# Reshaping a nanobody against a Bacillota NADH-quinone oxidoreductase

The target, NADH-quinone oxidoreductase from Bacillota (possibly one domain of it): MESNQVMKQIKEKYQQVEILDNHLLVPETDIKAVMKELRDAYGYNVLSNETAVDYQEYFEVIYNICRVPEGDMINIKVKIDREKAEIPSVVDIWPSAGWQEREIFDLLGIRFTDHPDMRRILLEDDFEGHPLRRDFKWVGGRD

The starting binder, a 113-residue nanobody: QVQLQESGGGLVQPGGSLRLSCAASGTDNFFFPAGWYRQAPGKERELVASIGFSLGTIYAESVEGRFTISRDNVKNTLYLQMNSLKPEDTAMYYCRDSMTKSWGQGTQVTVSS

Predicted structure:
Amino acid sequence: MESNQVMKQIKEKYQQVEILDNHLLVPETDIKAVMKELRDAYGYNVLSNETAVDYQEYFEVIYNICRVPEGDMINIKVKIDREKAEIPSVVDIWPSAGWQEREIFDLLGIRFTDHPDMRRILLEDDFEGHPLRRDFKWVGGRD
Amino acid sequence: QVQLQESGGGLVQPGGSLRLSCAASGTDNFFFPAGWYRQAPGKERELVASIGFSLGTIYAESVEGRFTISRDNVKNTLYLQMNSLKPEDTAMYYCRDSMTKSWGQGTQVTVSS
């Protein structure tokens, strides 16, 4: 089954999912269930990347998942509230997410719920703030 | 256990360029989050630039647009290209491997007319 058809079947099952410009836009409340189904039912067995963006009014978490050996990919995006800044972890689905989710926490301050080790990974432990946030100011940090 | 060796520092005139290198040994990791820090006399050590897994690069505001961090995973080497150097950039520059929290011994950069 081609990735386009997989995305259509996900949208049919999860009515709040949207297909936009060859990606899935998934509500935070459905993300764990959608991602587990993509891995288990459709064979997307590799998380090739997990990242995030600060759009000032909200954060967006972005996933690229692949099927090996088929080689096709699906892009998934989740908009999350900037104030709450929380999303379920996918580390129990793809263990490679563990370090990438820690990096996102470190640099943007997005917390991944149910992550087994949610702490800084890139910056020093005493670094203050999250330097990829659009409102970050350097004047408050000490090493 | 990783060992880090910086090189490429020196004396340069304002507006000049230098390229710092940090060679890592004792690891075969194709991913290592790493960064460059600097410490001027009488000042706290500060982050200059860092490179991570998936979010790309971070630059201190004072160096953005002038410095470029990069890495060569085959050579296990981290680079800092430093352009348009200013007297305020004078410092000891250190590379850091964020996974092991290891530091190099540093390389001196002096920007003076």
């Amino acid at each position: 089954m081609e990735s386009n058809q997989v995305m259509k079947q996900i949208k049919e099952k999860y009515q709040q999912v949207e297909i936009l410009d060859n990606h899935l836009l998934v509500p935070e409340t459905d993300i764990k269930a959608v991602m587990k189904e993509l891995r288990d039912a459709y064979g997307y067995n590799v998380l090739s990347n997990e990242t995030a963006v600060d759009y000032q009014e909200y954060f967006e978490v972005i996933y690229n998942i692949c099927r090996v050996p088929e080689g096709d990919m699906i892009n998934i995006k989740v908009k999350i509230d900037r104030e709450k800044a929380e999303i379920p972890s996918v580390v129990d689905i793809w263990p490679s997410a563990g370090w990438q989710e820690r990096e996102i926490f470190d640099l943007l301050g997005i917390r991944f719920t149910d992550h087994p080790d949610m702490r800084r990974i890139l910056l020093e432990d005493d670094f203050e703030g999250h330097p990829l946030r659009r409102d970050f100011k350097w004047v408050g940090g000490r090493d | 256990q990783v060992q880090l060796q910086e090189s490429g520092g020196g004396l340069v005139q304002p507006g000049g360029s230098l390229r710092l290198s940090c060679a890592a040994s004792g690891t075969d990791n194709f991913f290592f989050p790493a960064g460059w820090y600097r410490q001027a006399p009488g000042k706290e050590r500060e982050l200059v630039a860092s490179i991570g897994f998936s979010l790309g690069t971070i630059y201190a505001e004072s160096v953005e647009g002038r410095f470029t961090i990069s890495r060569d995973n085959v050579k296990n080497t981290l680079y800092l290209q430093m352009n348009s150097l200013k007297p305020e950039d004078t410092a000891m520059y250190y590379c850091r491997d964020s996974m092991t929290k290891s530091w190099g011994q540093g390389t001196q950069v002096t920007v003076s007319s």

Numbering runs sequentially along each chain and follows no antibody scheme. The site on the target comprised a helical face carrying W99, E103 and L107, a strand from N49 to A52, and loops bearing I121 to D125, P131, L132 and W138. All structures and binding outcomes here were computed, and none was measured.

## Round 1: P33Y and G52L

The binder's P33, in CDR1, rested on target L122, while G52, in CDR2, grazed target E103 and L122. With P33Y and G52L together, predicted association was disfavored relative to the starting design, which was kept. No reliable pose emerged, and neither replacement could be blamed individually.

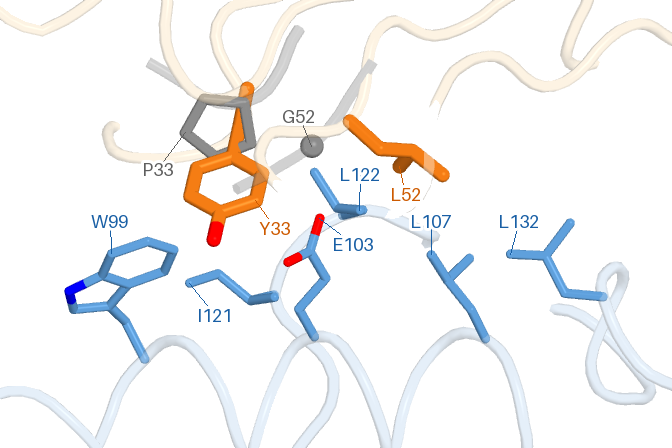
P33Y and G52L, with old side chains gray and new ones orange, beside target W99, E103, L107 and L122 in blue. Here and below, any dashes link polar atoms that lie close in one sampled model; the description keeps to bonds found in a majority of the models.

## Round 2: F53M

In CDR2, F53 lay against target W99, E103 and I121, its backbone hydrogen-bonded to E103. The F53M replacement loosened the modelled grip and was dropped. The variant could not be placed with confidence, so a preference for the rigid ring over flexible methionine was only a guess.

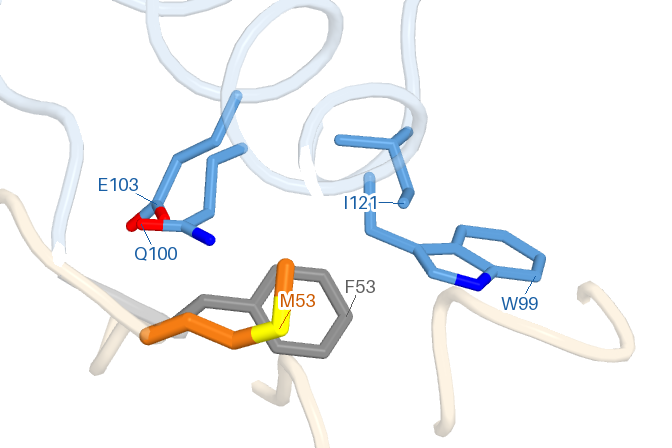
F53M beside target W99, Q100, E103 and I121.

## Round 3: G52R

G52R put a long, positively charged side chain where glycine had skimmed target E103 and L122. The prediction was a poorer binder than the starting design, which stayed. There was no dependable pose, but the nearby acid evidently did not suffice to make arginine useful.

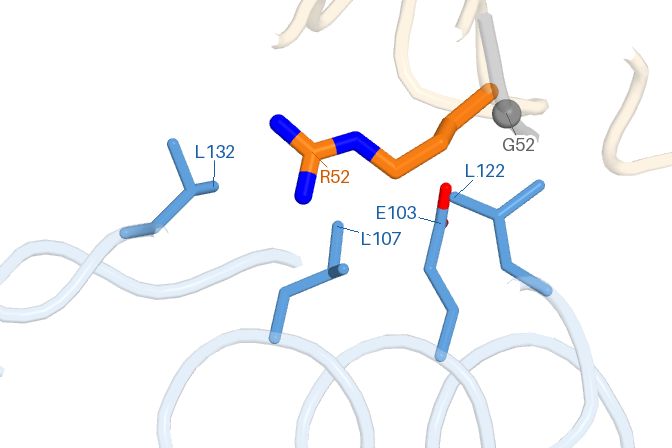
G52R, laid onto the earlier design's pose, with target E103, L107, L122 and L132.

## Round 4: G52L and L55F

G52 made little contact, but L55, also in CDR2, nestled among target T51, A52, E103, I104, L107 and L132. When G52L and L55F went in, predicted affinity held about level, and the starting design was retained.

L52 leaned on target E103 and L107. F55 reached target L108 but gave up T51, A52 and a backbone hydrogen bond to E103. With contacts also shifting elsewhere, gains and losses may have cancelled.

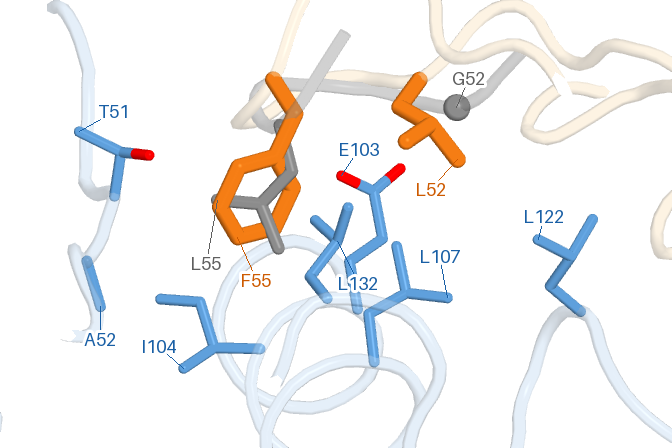
G52L and L55F among target T51, A52, E103, I104, L107 and L132.

## Round 5: I58V

I58 in CDR2 bridged target L107, P131, L132 and W138. For the binder carrying I58V, computed association was less favorable, so isoleucine stayed. The pose was uncertain, though valine, one carbon smaller, may have filled this hydrophobic patch less well.

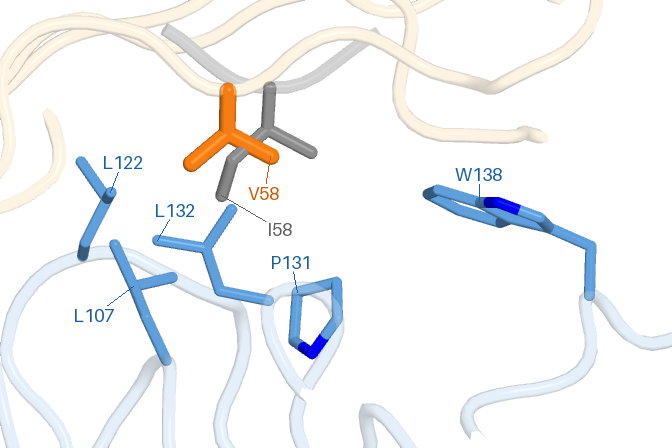
I58V with target L107, L122, P131, L132 and W138.

## Round 6: G52T

G52T added a small, branched, polar side chain at the glycine bordering target E103 and L122. The predicted hold weakened, and the replacement was discarded. No trustworthy pose explained why. Size alone seemed insufficient, since the larger leucine had been tolerated alongside L55F.

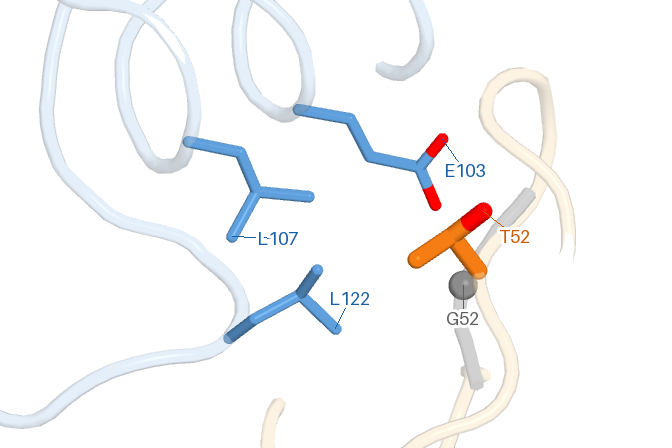
G52T near target E103, L107 and L122.

## Round 7: L55V and S98L

L55V shortened the leucine lying against the target's helix and strand. S98L replaced a CDR3 serine that touched target L122 and hydrogen-bonded to its backbone. The pair was expected to bind more poorly and was not kept. Lost hydrophobic reach or the lost hydroxyl could have been responsible, but there was no convincing pose to consult.

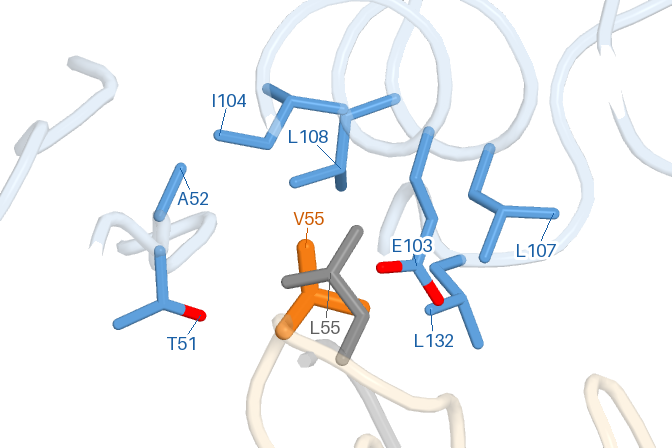
L55V among target T51, A52, E103, I104, L107 and L132.

## Round 8: P33Y

This time the proline resting on target L122 was replaced alone. With P33Y in the binder, predicted affinity rose sharply, making this the best design so far.

Y33 spread across target W99, E103, I121 and L122 and hydrogen-bonded to E103. The binder's S54 gained a hydrogen bond to target Q100, while F53 ceded its packing against target W99, E103 and I121. Tyrosine probably suited this mixed surface by offering a ring to the hydrophobic residues and a hydroxyl to the acid. In hindsight, G52L had spoiled that benefit in round 1.

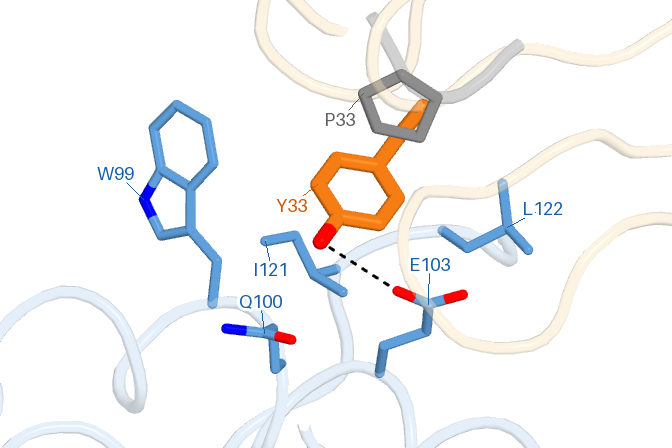
P33Y against target W99, Q100, E103, I121 and L122.

## Round 9: I51G

I51 in CDR2 only brushed target L122. With I51G, modelled association was disfavored relative to the best design so far, which stood. Glycine remained marginal to the interface, but the salt bridge from framework R45 to target E124 disappeared. The isoleucine may have mattered indirectly, by supporting the nanobody's fold.

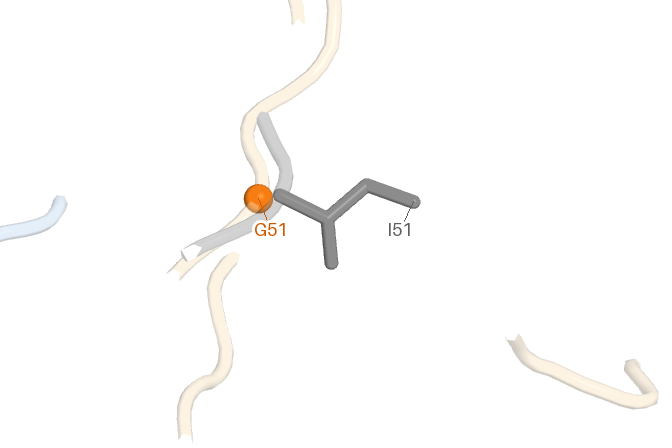
I51G, with no target residue close enough to be drawn.

## Round 10: G52A

G52A added just a methyl group at the glycine near target E103 and L122. The predicted grip stayed much as it was, and glycine was retained. A52 settled against target E103, but S54 lost its hydrogen bond to the target's E50 backbone and I58 left target L132, perhaps an even trade.

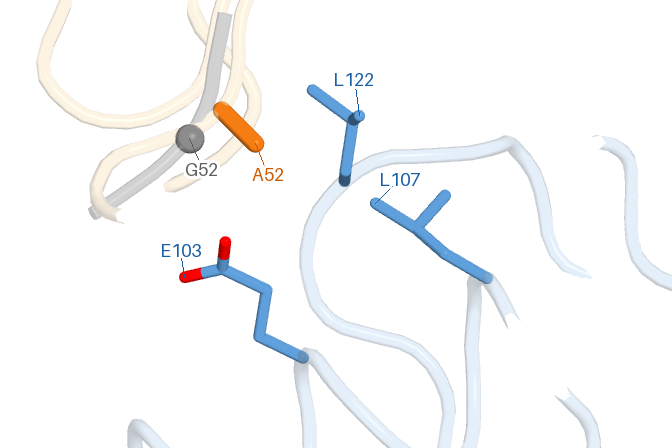
G52A beside target E103, L107 and L122.

## Round 11: Y33E

Y33E replaced the ring that covered target W99, E103, I121 and L122 with an acid. The result was predicted to be a far poorer binder, so tyrosine stayed. E33 still touched target I121 and L122, but lost W99 and the hydrogen bond to E103. Its negative charge now sat near that glutamate, and repulsion probably compounded the loss of the ring.

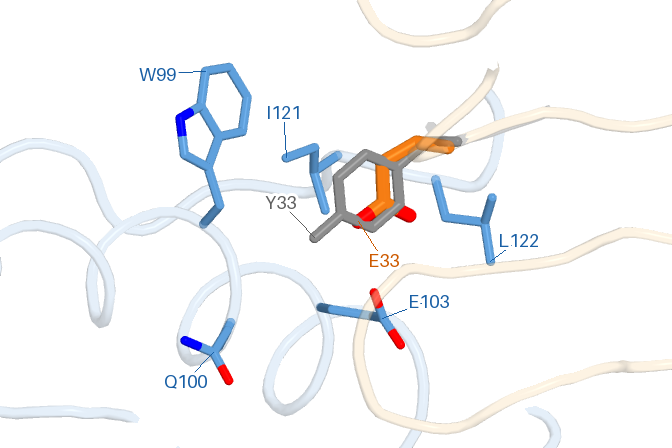
Y33E with target W99, Q100, E103, I121 and L122.

## Round 12: S54T and I58L

S54 in CDR2 hydrogen-bonded to target Q100, to the E50 backbone and, through its own backbone, to E103. I58 contacted target L107, P131, L132 and W138. When S54T and I58L were introduced, computed affinity rose, and both joined Y33 in the best design so far.

T54 exchanged the bond to target Q100 for bonds to N49 and T51, kept the others, and fitted against E50, T51, Q100 and E103. L58 retained only target P131 and L132. Meanwhile L47 gained target L123, and L55 traded target T51 for L108. Threonine's added methyl plausibly helped seat its hydroxyl against the strand, but neither replacement was tested alone.

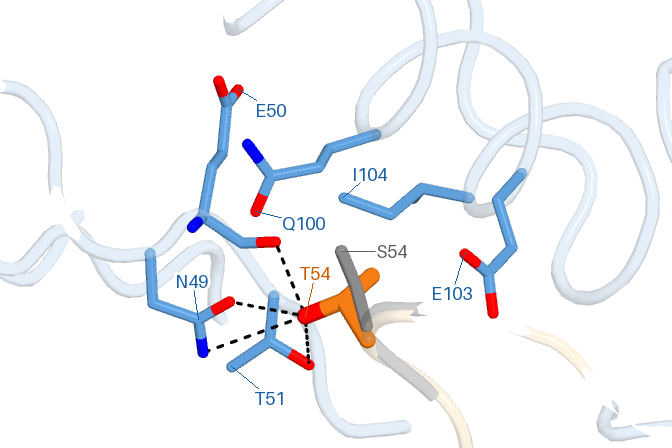
S54T among target N49, E50, T51, Q100 and E103.

## Round 13: T54N and R96E

T54 linked the target's strand and helix, while R96 in CDR3 hydrogen-bonded to the target's L122 backbone and lay along E124. For the binder carrying T54N and R96E, predicted association was strongly disfavored, and neither was kept.

N54 reverted to serine-like bonding, without target N49 or T51, and E96 made no lasting contact. Either loss could have mattered, and an acid was probably unwelcome near target E124.

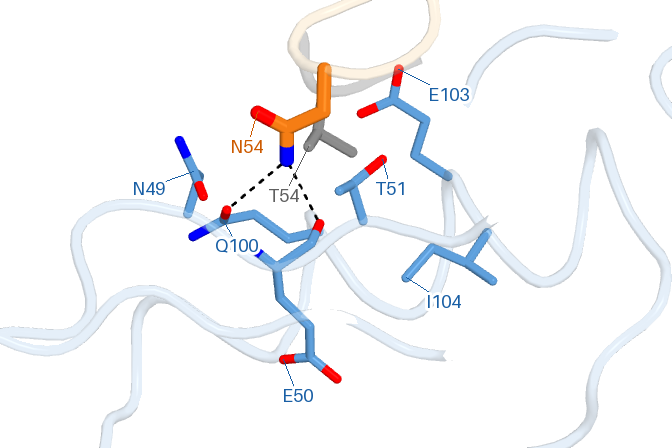
T54N among target N49, E50, T51, Q100 and E103.

## Round 14: S50K and I51L

In CDR2, S50 sat against target L122, which I51 scarcely reached. S50K and I51L together greatly loosened the modelled grip and were set aside.

K50 added a hydrogen bond to the target's L122 backbone, and L51 stayed peripheral. Target E124 gained a hydrogen bond from Y37 and a salt bridge from R96 but lost its bridge to R45, while the binder's L47 left target L123 and F127. Disturbed framework contacts may have outweighed the gains, though the contacts did not clearly explain so large a fall.

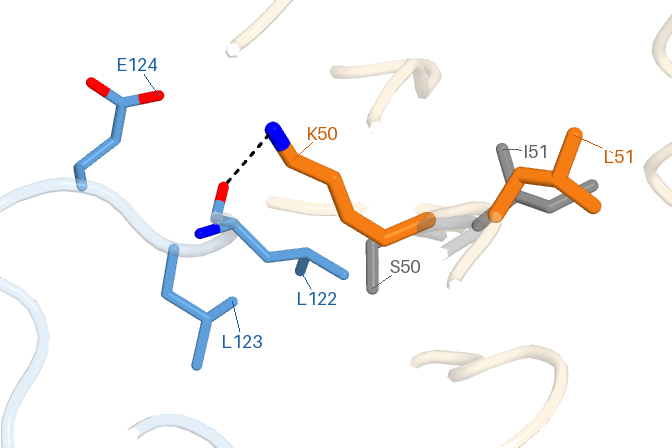
S50K and I51L near target L122, L123 and E124.

## Round 15: G56R and S98D

G56 in CDR2 lightly touched target E103, and S98 bonded to the target's L122 backbone. G56R with S98D gave what was predicted to be a much poorer binder, and both were dropped. No credible pose was found. Arginine may have crowded CDR2, or aspartate may have failed to replace serine as a hydrogen-bond donor.

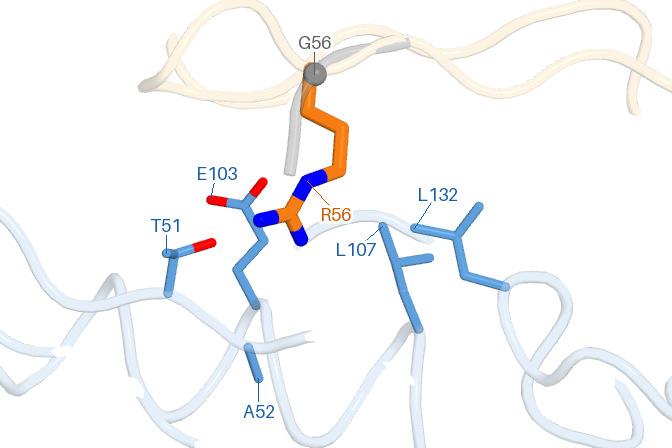
G56R, laid onto the earlier design's pose, with target T51, A52, E103, L107 and L132.

## The design carrying P33Y, S54T and I58L

The best design overall came from round 12, with a confidently modelled interface and far better predicted binding than the start.

Its sequence: QVQLQESGGGLVQPGGSLRLSCAASGTDNFFFYAGWYRQAPGKERELVASIGFTLGTLYAESVEGRFTISRDNVKNTLYLQMNSLKPEDTAMYYCRDSMTKSWGQGTQVTVSS

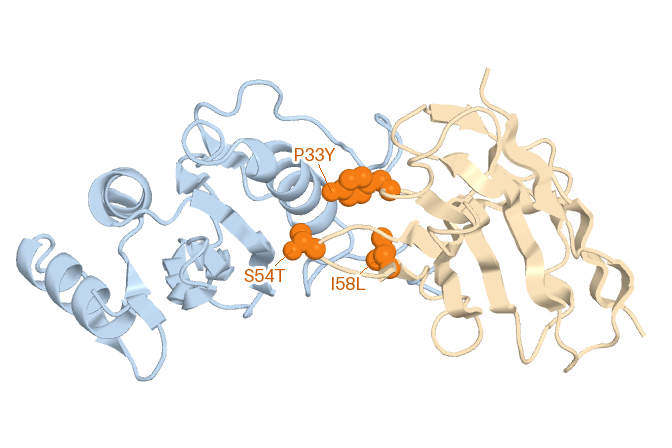
The whole final complex, target pale blue and binder pale orange, with the side chains changed by P33Y, S54T and I58L as orange spheres.

## What this target wants from a binder

The predictions favored surrounding target E103 with neutral hydrogen-bond donors while covering its hydrophobic neighbors. Tyrosine at binder position 33 did both and was the clearest single gain. In CDR2, they favored threonine at 54 against the strand, together with leucines at 55 on the helix and at 58 on target P131 and L132.

Along the target's loops, the favored design kept R96 and S98 bonded to the backbone of target L122, with R45 and K101 paired to target E124 and D125, respectively. Framework L47 covered target L123, F127 and W138.

The predictions argued against an acid at binder position 33, methionine at 53, and trimming the side chains at 51 or 58. Nothing tried at 52 improved on glycine. Acids at 96 or 98 and long basic residues at 50 or 56 also looked risky, although each was seen only alongside another replacement.